A nanobody against RNA polymerase factor sigma C

The target is RNA polymerase factor sigma C from Bacillaceae: MQEDVVGEMVISIDDIIDQYGEDVWKLVFSYVQQEAVADDLTQDIFIKVYKKMHTYQGSSTIRTWIWKIAINHCKDYLKSWYKRNVQVQEDWVFQSLRSEGSIEHQIVQNDEDQKLEQEVLLLPVKYREVIYLFYYEEQSVKDISLLLQLKENTVKTRLRRAKQLLKERLVEE

The starting nanobody, numbered sequentially rather than by an antibody scheme, is: QLQLVESGGGLVQAGGSMRLSCAASRLIEDVLMGWHRQAPGKQRELVAKIFDGLTSYADSVKGRFTISRDNTKNTVYLQMNSLKVEDTAVYYCAAQRLPSTQDYWGQGTQVTVSS

Predicted starting complex, target first:
Amino acid sequence: MQEDVVGEMVISIDDIIDQYGEDVWKLVFSYVQQEAVADDLTQDIFIKVYKKMHTYQGSSTIRTWIWKIAINHCKDYLKSWYKRNVQVQEDWVFQSLRSEGSIEHQIVQNDEDQKLEQEVLLLPVKYREVIYLFYYEEQSVKDISLLLQLKENTVKTRLRRAKQLLKERLVEE
Amino acid sequence: QLQLVESGGGLVQAGGSMRLSCAASRLIEDVLMGWHRQAPGKQRELVAKIFDGLTSYADSVKGRFTISRDNTKNTVYLQMNSLKVEDTAVYYCAAQRLPSTQDYWGQGTQVTVSS
């Protein structure tokens, strides 16, 4: 029996993954920029969605609810990664070796799209996420404000500063 | 690309103090920063790391060295006190950030501790 979605929790996790899986993966990738990590985190996110489906109250769209789970998970991962790596006595040489086996997103190429992507990667997370949500997902300032739990003026300020930083680096070279 | 430039090295007598600086070309508030050193004929070794308010140190420098950061100047510091001859090395500033696929290294600054 096919299930109709009317904003209630009558849909299966398989339906959610079919509908949102690719876009959640792209969102996750915007935070971590490594395919293997993005695969793992996306799986974690949908496990969380599955476990929490019965708590969804409809106070926001199911997409917004999923995106909040995804964004929070990505930020927790980054924070945990940095905290762990501060405490470890290992040398950075190990990290440099990982970059040589990279897939197409990590292969160095000399074009304008690669240049912009590299500069976005160098932005602090608070700027990267608003750039991604606004330009790549085409979300409004209001929707981004709700999603990130920030005032609209804060979102506008972060977008402005992110654009200025990107403009400075692209013109510089 | 994130560029790192060290300064502050030089010659110092054992028991003395010295402060190294590392200026970064990009915002570093979300970046794991650190100092490594390489003595002649030895492997490069970690000295200290900092991310946000968290720090760690190699056992050989604990209590003598302090890593700190000024995000408004995009600069990381290494305060070195009670210097020993075995602290003689080229000191490198380094940065590591997720999702970057590579580490960033400065060119190094020489620290020489004379007895």

All structures and outcomes here are computed predictions, and none has been tested by experiment.

The first mutant is D30I, in CDR1. The aspartate lies against target P124 and hydrogen bonds to the backbone of target V125, while its own backbone bonds to target Y82. The mutation is predicted to be strongly deleterious, so the starting design remains the reference, the best design so far. The mutant cannot be placed reliably on the target. One plausible cause is that isoleucine has no polar side-chain atoms to offer the target backbone.

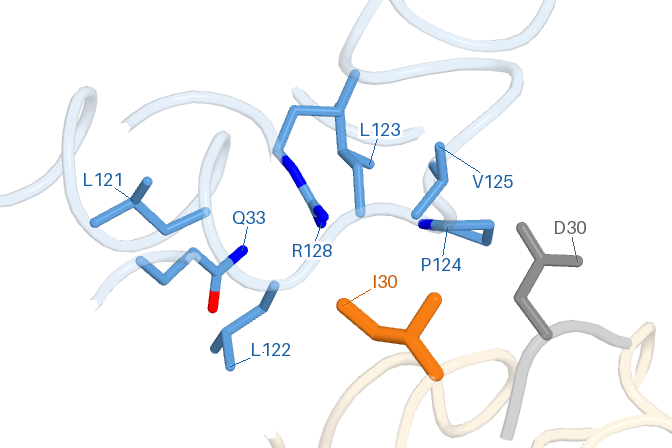
D30I near target P124, V125 and R128, with the old side chain gray, the new one orange and target residues blue. Throughout, dashed lines are the polar contacts of just the one model drawn; the discussion ignores those that don't recur across predictions.

T55Y changes a CDR2 threonine that only grazes target V86 and Q87. It is predicted to be neutral and is not kept. The tyrosine merely brushes V86, and elsewhere binder R97 loses its hydrogen bond to the backbone of target L121. The larger side chain apparently finds little to engage.

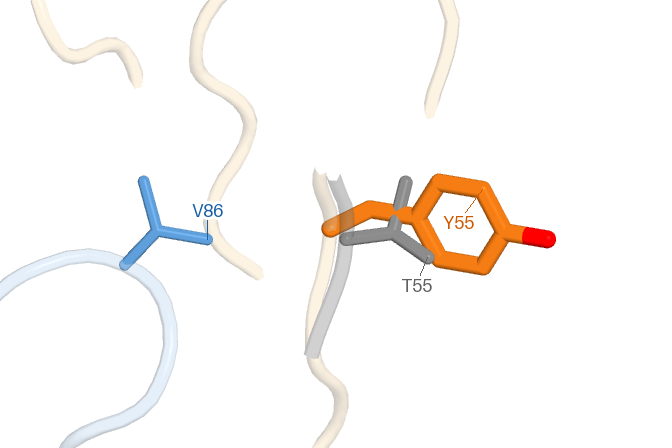
T55Y beside target V86.

L27N+R97P alters two loops. In CDR1, L27 rests on target P124 and Y127. In CDR3, R97 bonds to the backbone of target L121, touches L122 and sits near the like-charged R128. The pair is expected to hurt and is dropped. No dependable binding arrangement emerges. Lost hydrophobic contact, a lost hydrogen bond or a loop constrained by proline could each contribute.

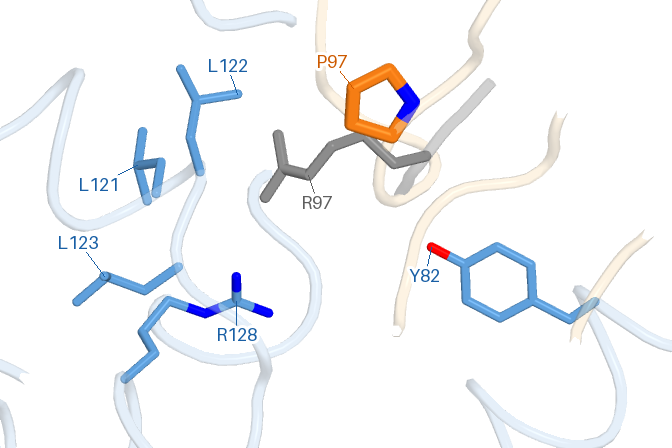
R97P near target L121, L122 and R128.

E29R reverses the charge of a CDR1 glutamate that contacts target P124 and forms a salt bridge with target K126. This mutant ranks lower, leaving the reference unchanged. Its placement is uncertain, but arginine would probably turn an attraction to the lysine into a repulsion.

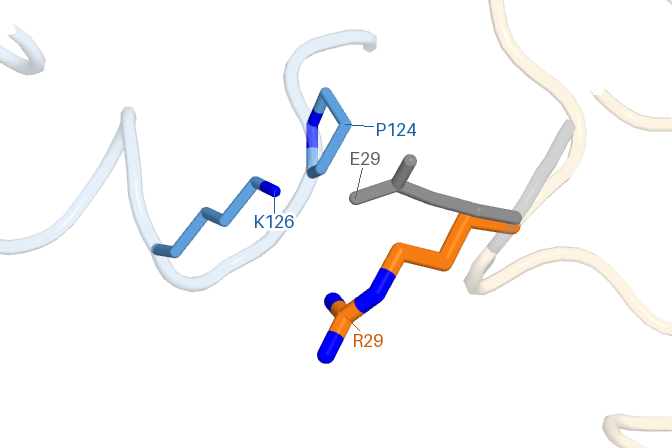
E29R laid onto the reference's pose, with target P124 and K126.

L98P replaces a CDR3 leucine that nestles among target Y77, L78, W81 and Y82 and makes a backbone hydrogen bond to Y82. The change is predicted to improve binding, and the mutant becomes the reference. Proline keeps the contacts with L78, W81 and Y82 but gives up Y77 and the hydrogen bond. Binder D30 gains contact with target V125, and binder F51 leaves target V86. Proline may stiffen the loop in a useful shape while still presenting a nonpolar face to the aromatic rings.

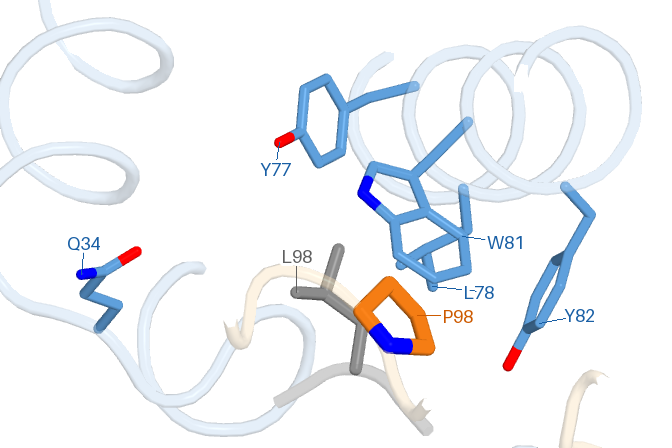
L98P among target Y77, L78, W81 and Y82.

F51G removes a CDR2 ring that leans on target Y82. It is computed to be favorable and is carried forward. Glycine itself hardly reaches the target, but its neighbor D52 now touches target Y82 and forms a salt bridge with K79. Binder R97 bonds to the backbone of target L122 and moves away from R128, while binder L27 and P98 lose contact with target Y127 and L78, respectively. The extra room or flexibility may let CDR2 settle differently.

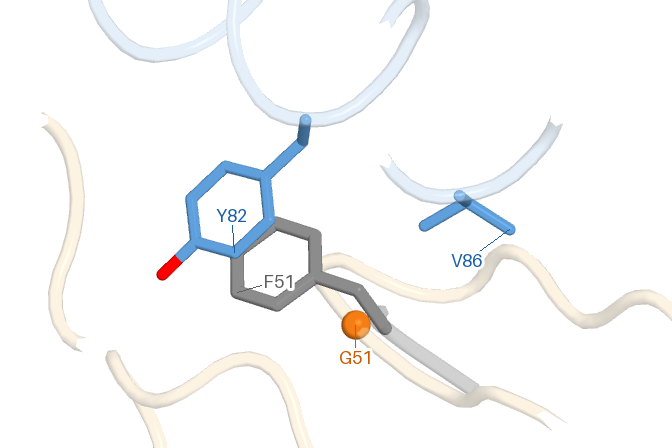
F51G with target Y82 and V86.

In Q96L, the original CDR3 glutamine touches target W81 and W92 and hydrogen bonds to W92. The mutant ranks level with the reference and is not adopted. Leucine contacts both tryptophans without the hydrogen bond, suggesting that the bond is dispensable or that nonpolar contact makes up for it.

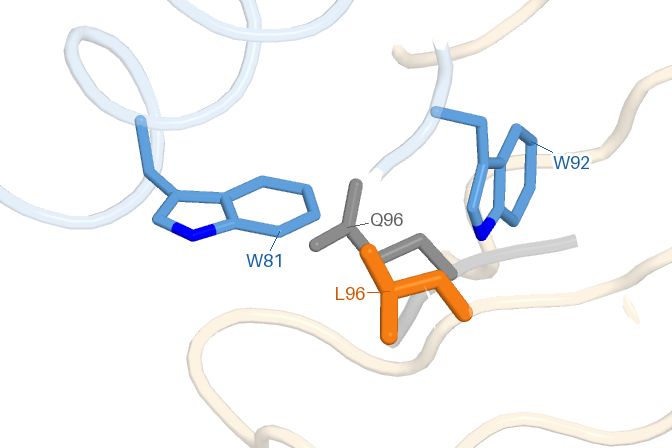
Q96L with target W81 and W92.

D52G+R97L changes the CDR2 aspartate that meets target K79 and Y82, along with the CDR3 arginine that touches target L122 and bonds to its backbone. Together they are predicted to be neutral, and the reference stands. Both new residues make only glancing contact. Binder L27 regains target Y127, while binder L32 loses target V86 and binder Q96 loses target W92. The contacts do not explain why these losses cost so little.

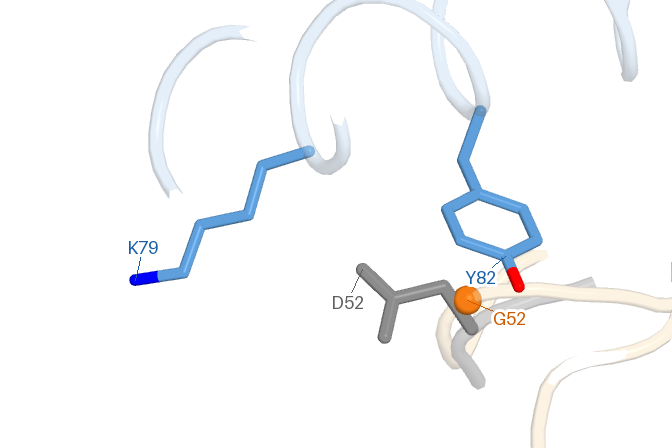
D52G with target K79 and Y82.

V31I slightly enlarges a CDR1 valine at the edge of target Y82. It is expected to make no real difference and is left out. Isoleucine touches Y82 just as lightly, as might be expected of so conservative a change.

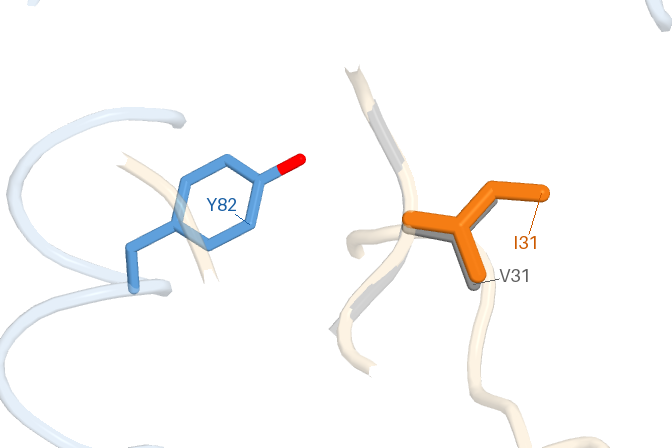
V31I beside target Y82.

L27N now appears alone, at a CDR1 leucine that currently contacts target P124 and L165. The effect is computed to be neutral, so leucine stays. Asparagine holds P124 and loses L165, implying that a hydrophobic side chain is not essential here. This casts suspicion on R97P in the earlier pair, although the reference has changed since then.

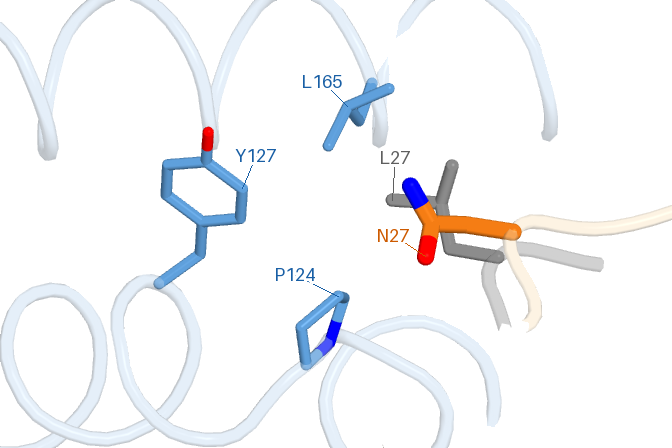
L27N with target P124, Y127 and L165.

D52T removes the CDR2 charge that pairs with target K79, at a position that also touches target Y82. It is predicted to impair binding and is discarded. Threonine keeps Y82 but loses the salt bridge. Elsewhere, binder Q96 loses its hydrogen bond to target W92, binder L27 regains target Y127, and binder R97 bonds to the backbone of target L121 while nearing R128. The salt bridge is unlikely to be the whole explanation, since D52G+R97L loses it without penalty. Perhaps branched threonine fits this loop poorly, or R97L offsets the loss in that pair.

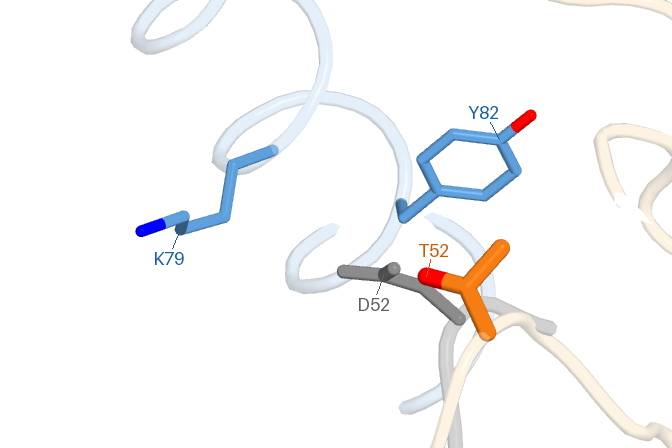
D52T with target K79 and Y82.

R26K+L32T makes two mutations in CDR1. R26 forms a salt bridge with target E119 and lies against the like-charged R169, while L32 fits among target W81, N85, V86 and W92. The mutant ranks far lower and is rejected. Lysine preserves the salt bridge and adds contact with target L122. Threonine keeps only target N85, to which both it and binder Q96 now hydrogen bond, and binder S56 no longer rests on target V86. Loss of leucine's hydrophobic contacts is the likelier cause, though neither mutation is tried alone.

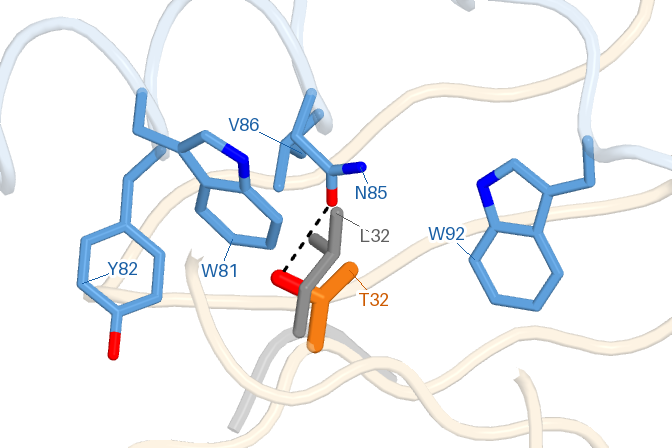
L32T among target W81, N85, V86 and W92.

D30W puts a large ring in place of the CDR1 aspartate that touches target P124 and V125 and bonds to the V125 backbone. This is computed to be unfavorable, and aspartate stays. Tryptophan contacts target L78 and V125 and keeps the backbone bond to Y82, but the bond to V125 disappears. Among other shifts, binder E29 leaves target P124 and binder D52 loses its salt bridge. Together with D30I, this suggests that the site prefers a small hydrogen bond acceptor to nonpolar bulk.

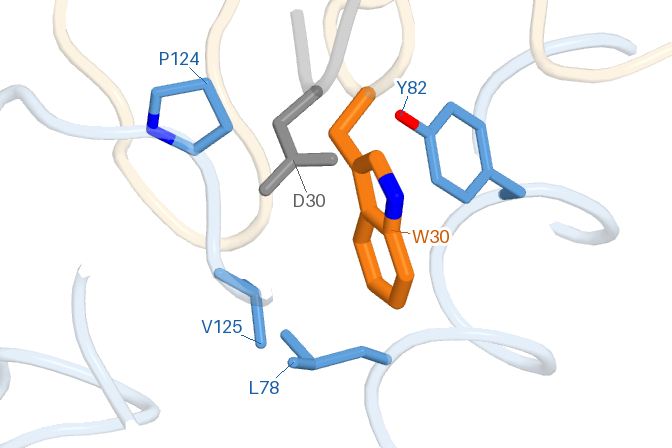
D30W with target L78, Y82, P124 and V125.

V31Y introduces an aromatic ring at the CDR1 valine that skims target Y82. The mutation is predicted to be beneficial and joins the reference. Tyrosine still makes little contact with Y82. However, binder R97 gains a hydrogen bond to target Q33 and switches its backbone partner from target L122 to L121, moving closer to R128, while binder P99 loses contact with target W81. The benefit may be indirect, with tyrosine shaping the neighboring CDR3 in a way that isoleucine does not.

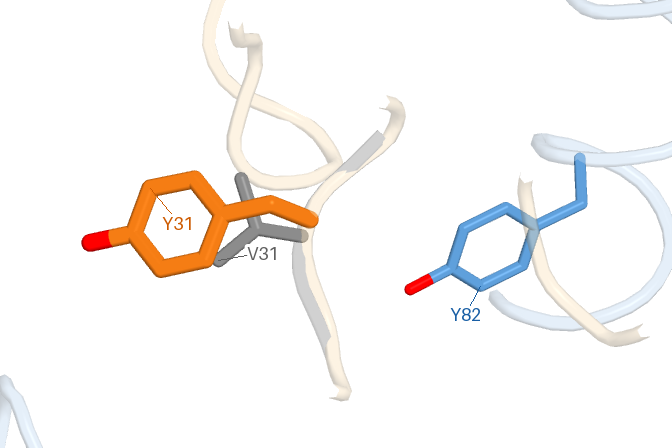
V31Y beside target Y82.

S56Y+Y104N combines changes in CDR2 and CDR3. S56 touches target V86 and bonds to its backbone, whereas Y104 has no consistent contact with the target. The pair is expected to help, and both mutations are carried forward. Y56 loses the hydrogen bond but spreads across target V86 and Q87, and N104 remains unengaged. The nanobody shifts its position, so that binder Q96 touches target W81, the backbone of binder P99 bonds to that tryptophan, and binder K49 leaves target W92. The broader tyrosine surface is a plausible contributor, but the two mutations cannot be credited separately.

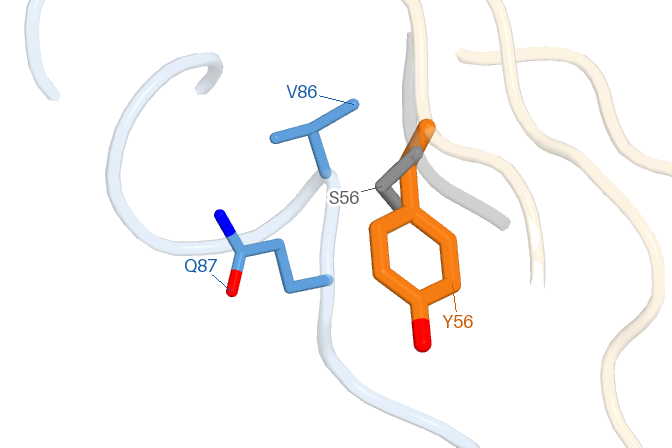
S56Y with target V86 and Q87.

K49L replaces a CDR2 lysine that bonds to the backbone of target N85 and lies along V86. The mutant is predicted to be deleterious, so lysine is retained. Leucine only skims target N85, V86 and Q89. Binder D52 forms a salt bridge with target K79, and binder L54 and P98 reach target Q87 and L78, respectively, but these gains do not compensate. Lysine's length and terminal amine probably let it reach a backbone carbonyl that leucine cannot satisfy.

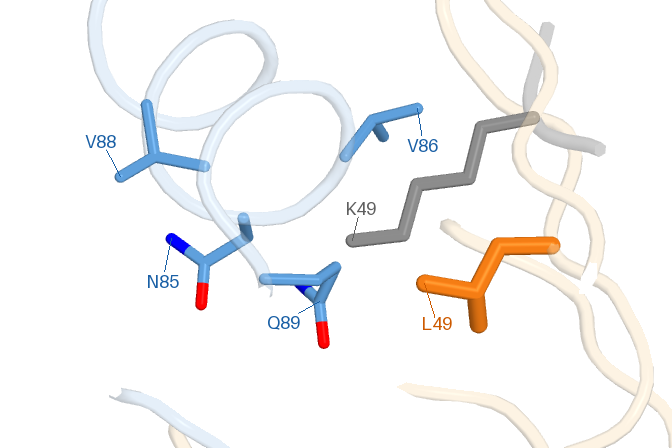
K49L with target N85, V86 and Q89.

D103Y changes a CDR3 aspartate that has no persistent target contact in the reference. It ranks about the same and is not kept. Tyrosine touches and hydrogen bonds to target E90. Binder K49 and D52 gain salt bridges to target E90 and K79, respectively, and binder Y56 reaches target Q89. These additions bring no clear benefit, perhaps because the new polar interactions largely replace ones with water.

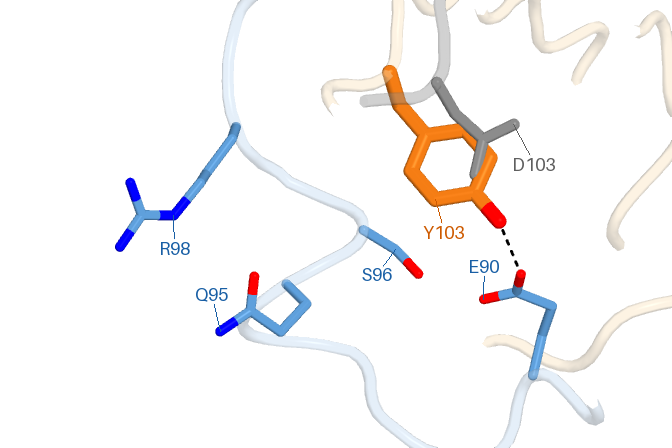
D103Y near target E90, Q95, S96 and R98.

The best design overall carries V31Y+F51G+S56Y+L98P+Y104N. It ranks far higher than the start, and its interface is predicted with confidence.

Its sequence is: QLQLVESGGGLVQAGGSMRLSCAASRLIEDYLMGWHRQAPGKQRELVAKIGDGLTYYADSVKGRFTISRDNTKNTVYLQMNSLKVEDTAVYYCAAQRPPSTQDNWGQGTQVTVSS

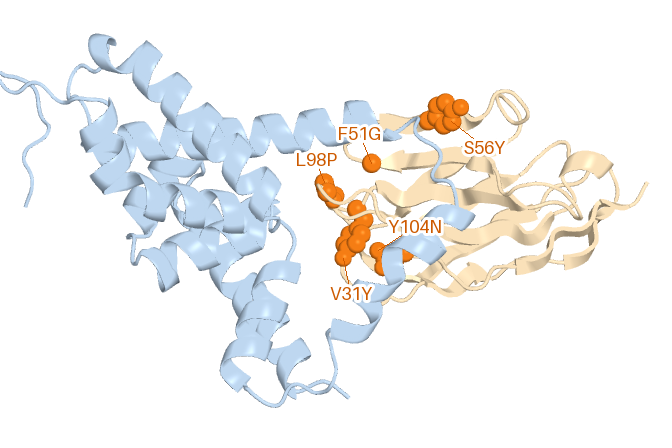
The whole final complex, with the target pale blue, the binder pale orange and side chains that differ from the start as orange spheres.

The predictions favor a binder that covers the target surface around W81, Y82, N85 and V86 with nonpolar side chains. Binder L32 and P98 sit on this patch, with L54 and Y56 extending the coverage and P99 reaching target V32, Q34 and Y77. Glycine is preferred to phenylalanine at binder position 51, and tyrosine to valine or isoleucine at 31, probably through effects on loop shape. Y56 is supported only in combination with N104.

Around that patch, the predictions favor well-placed polar groups on the binder: aspartate at 30 for the backbone of target V125, glutamate at 29 opposite target K126, and lysine at 49 for the backbone of target N85. Binder R26 pairs with target E119, though the need for that charge is untested. The changes to avoid are hydrophobic replacements at 30 or 49, a positive charge at 29, threonine at 52 and, on the weaker evidence of paired mutations, a small polar residue at 32 or proline at 97. Binder positions 27, 55, 96 and 103 tolerate the single mutations tried, and extra contacts alone do not guarantee better predicted binding.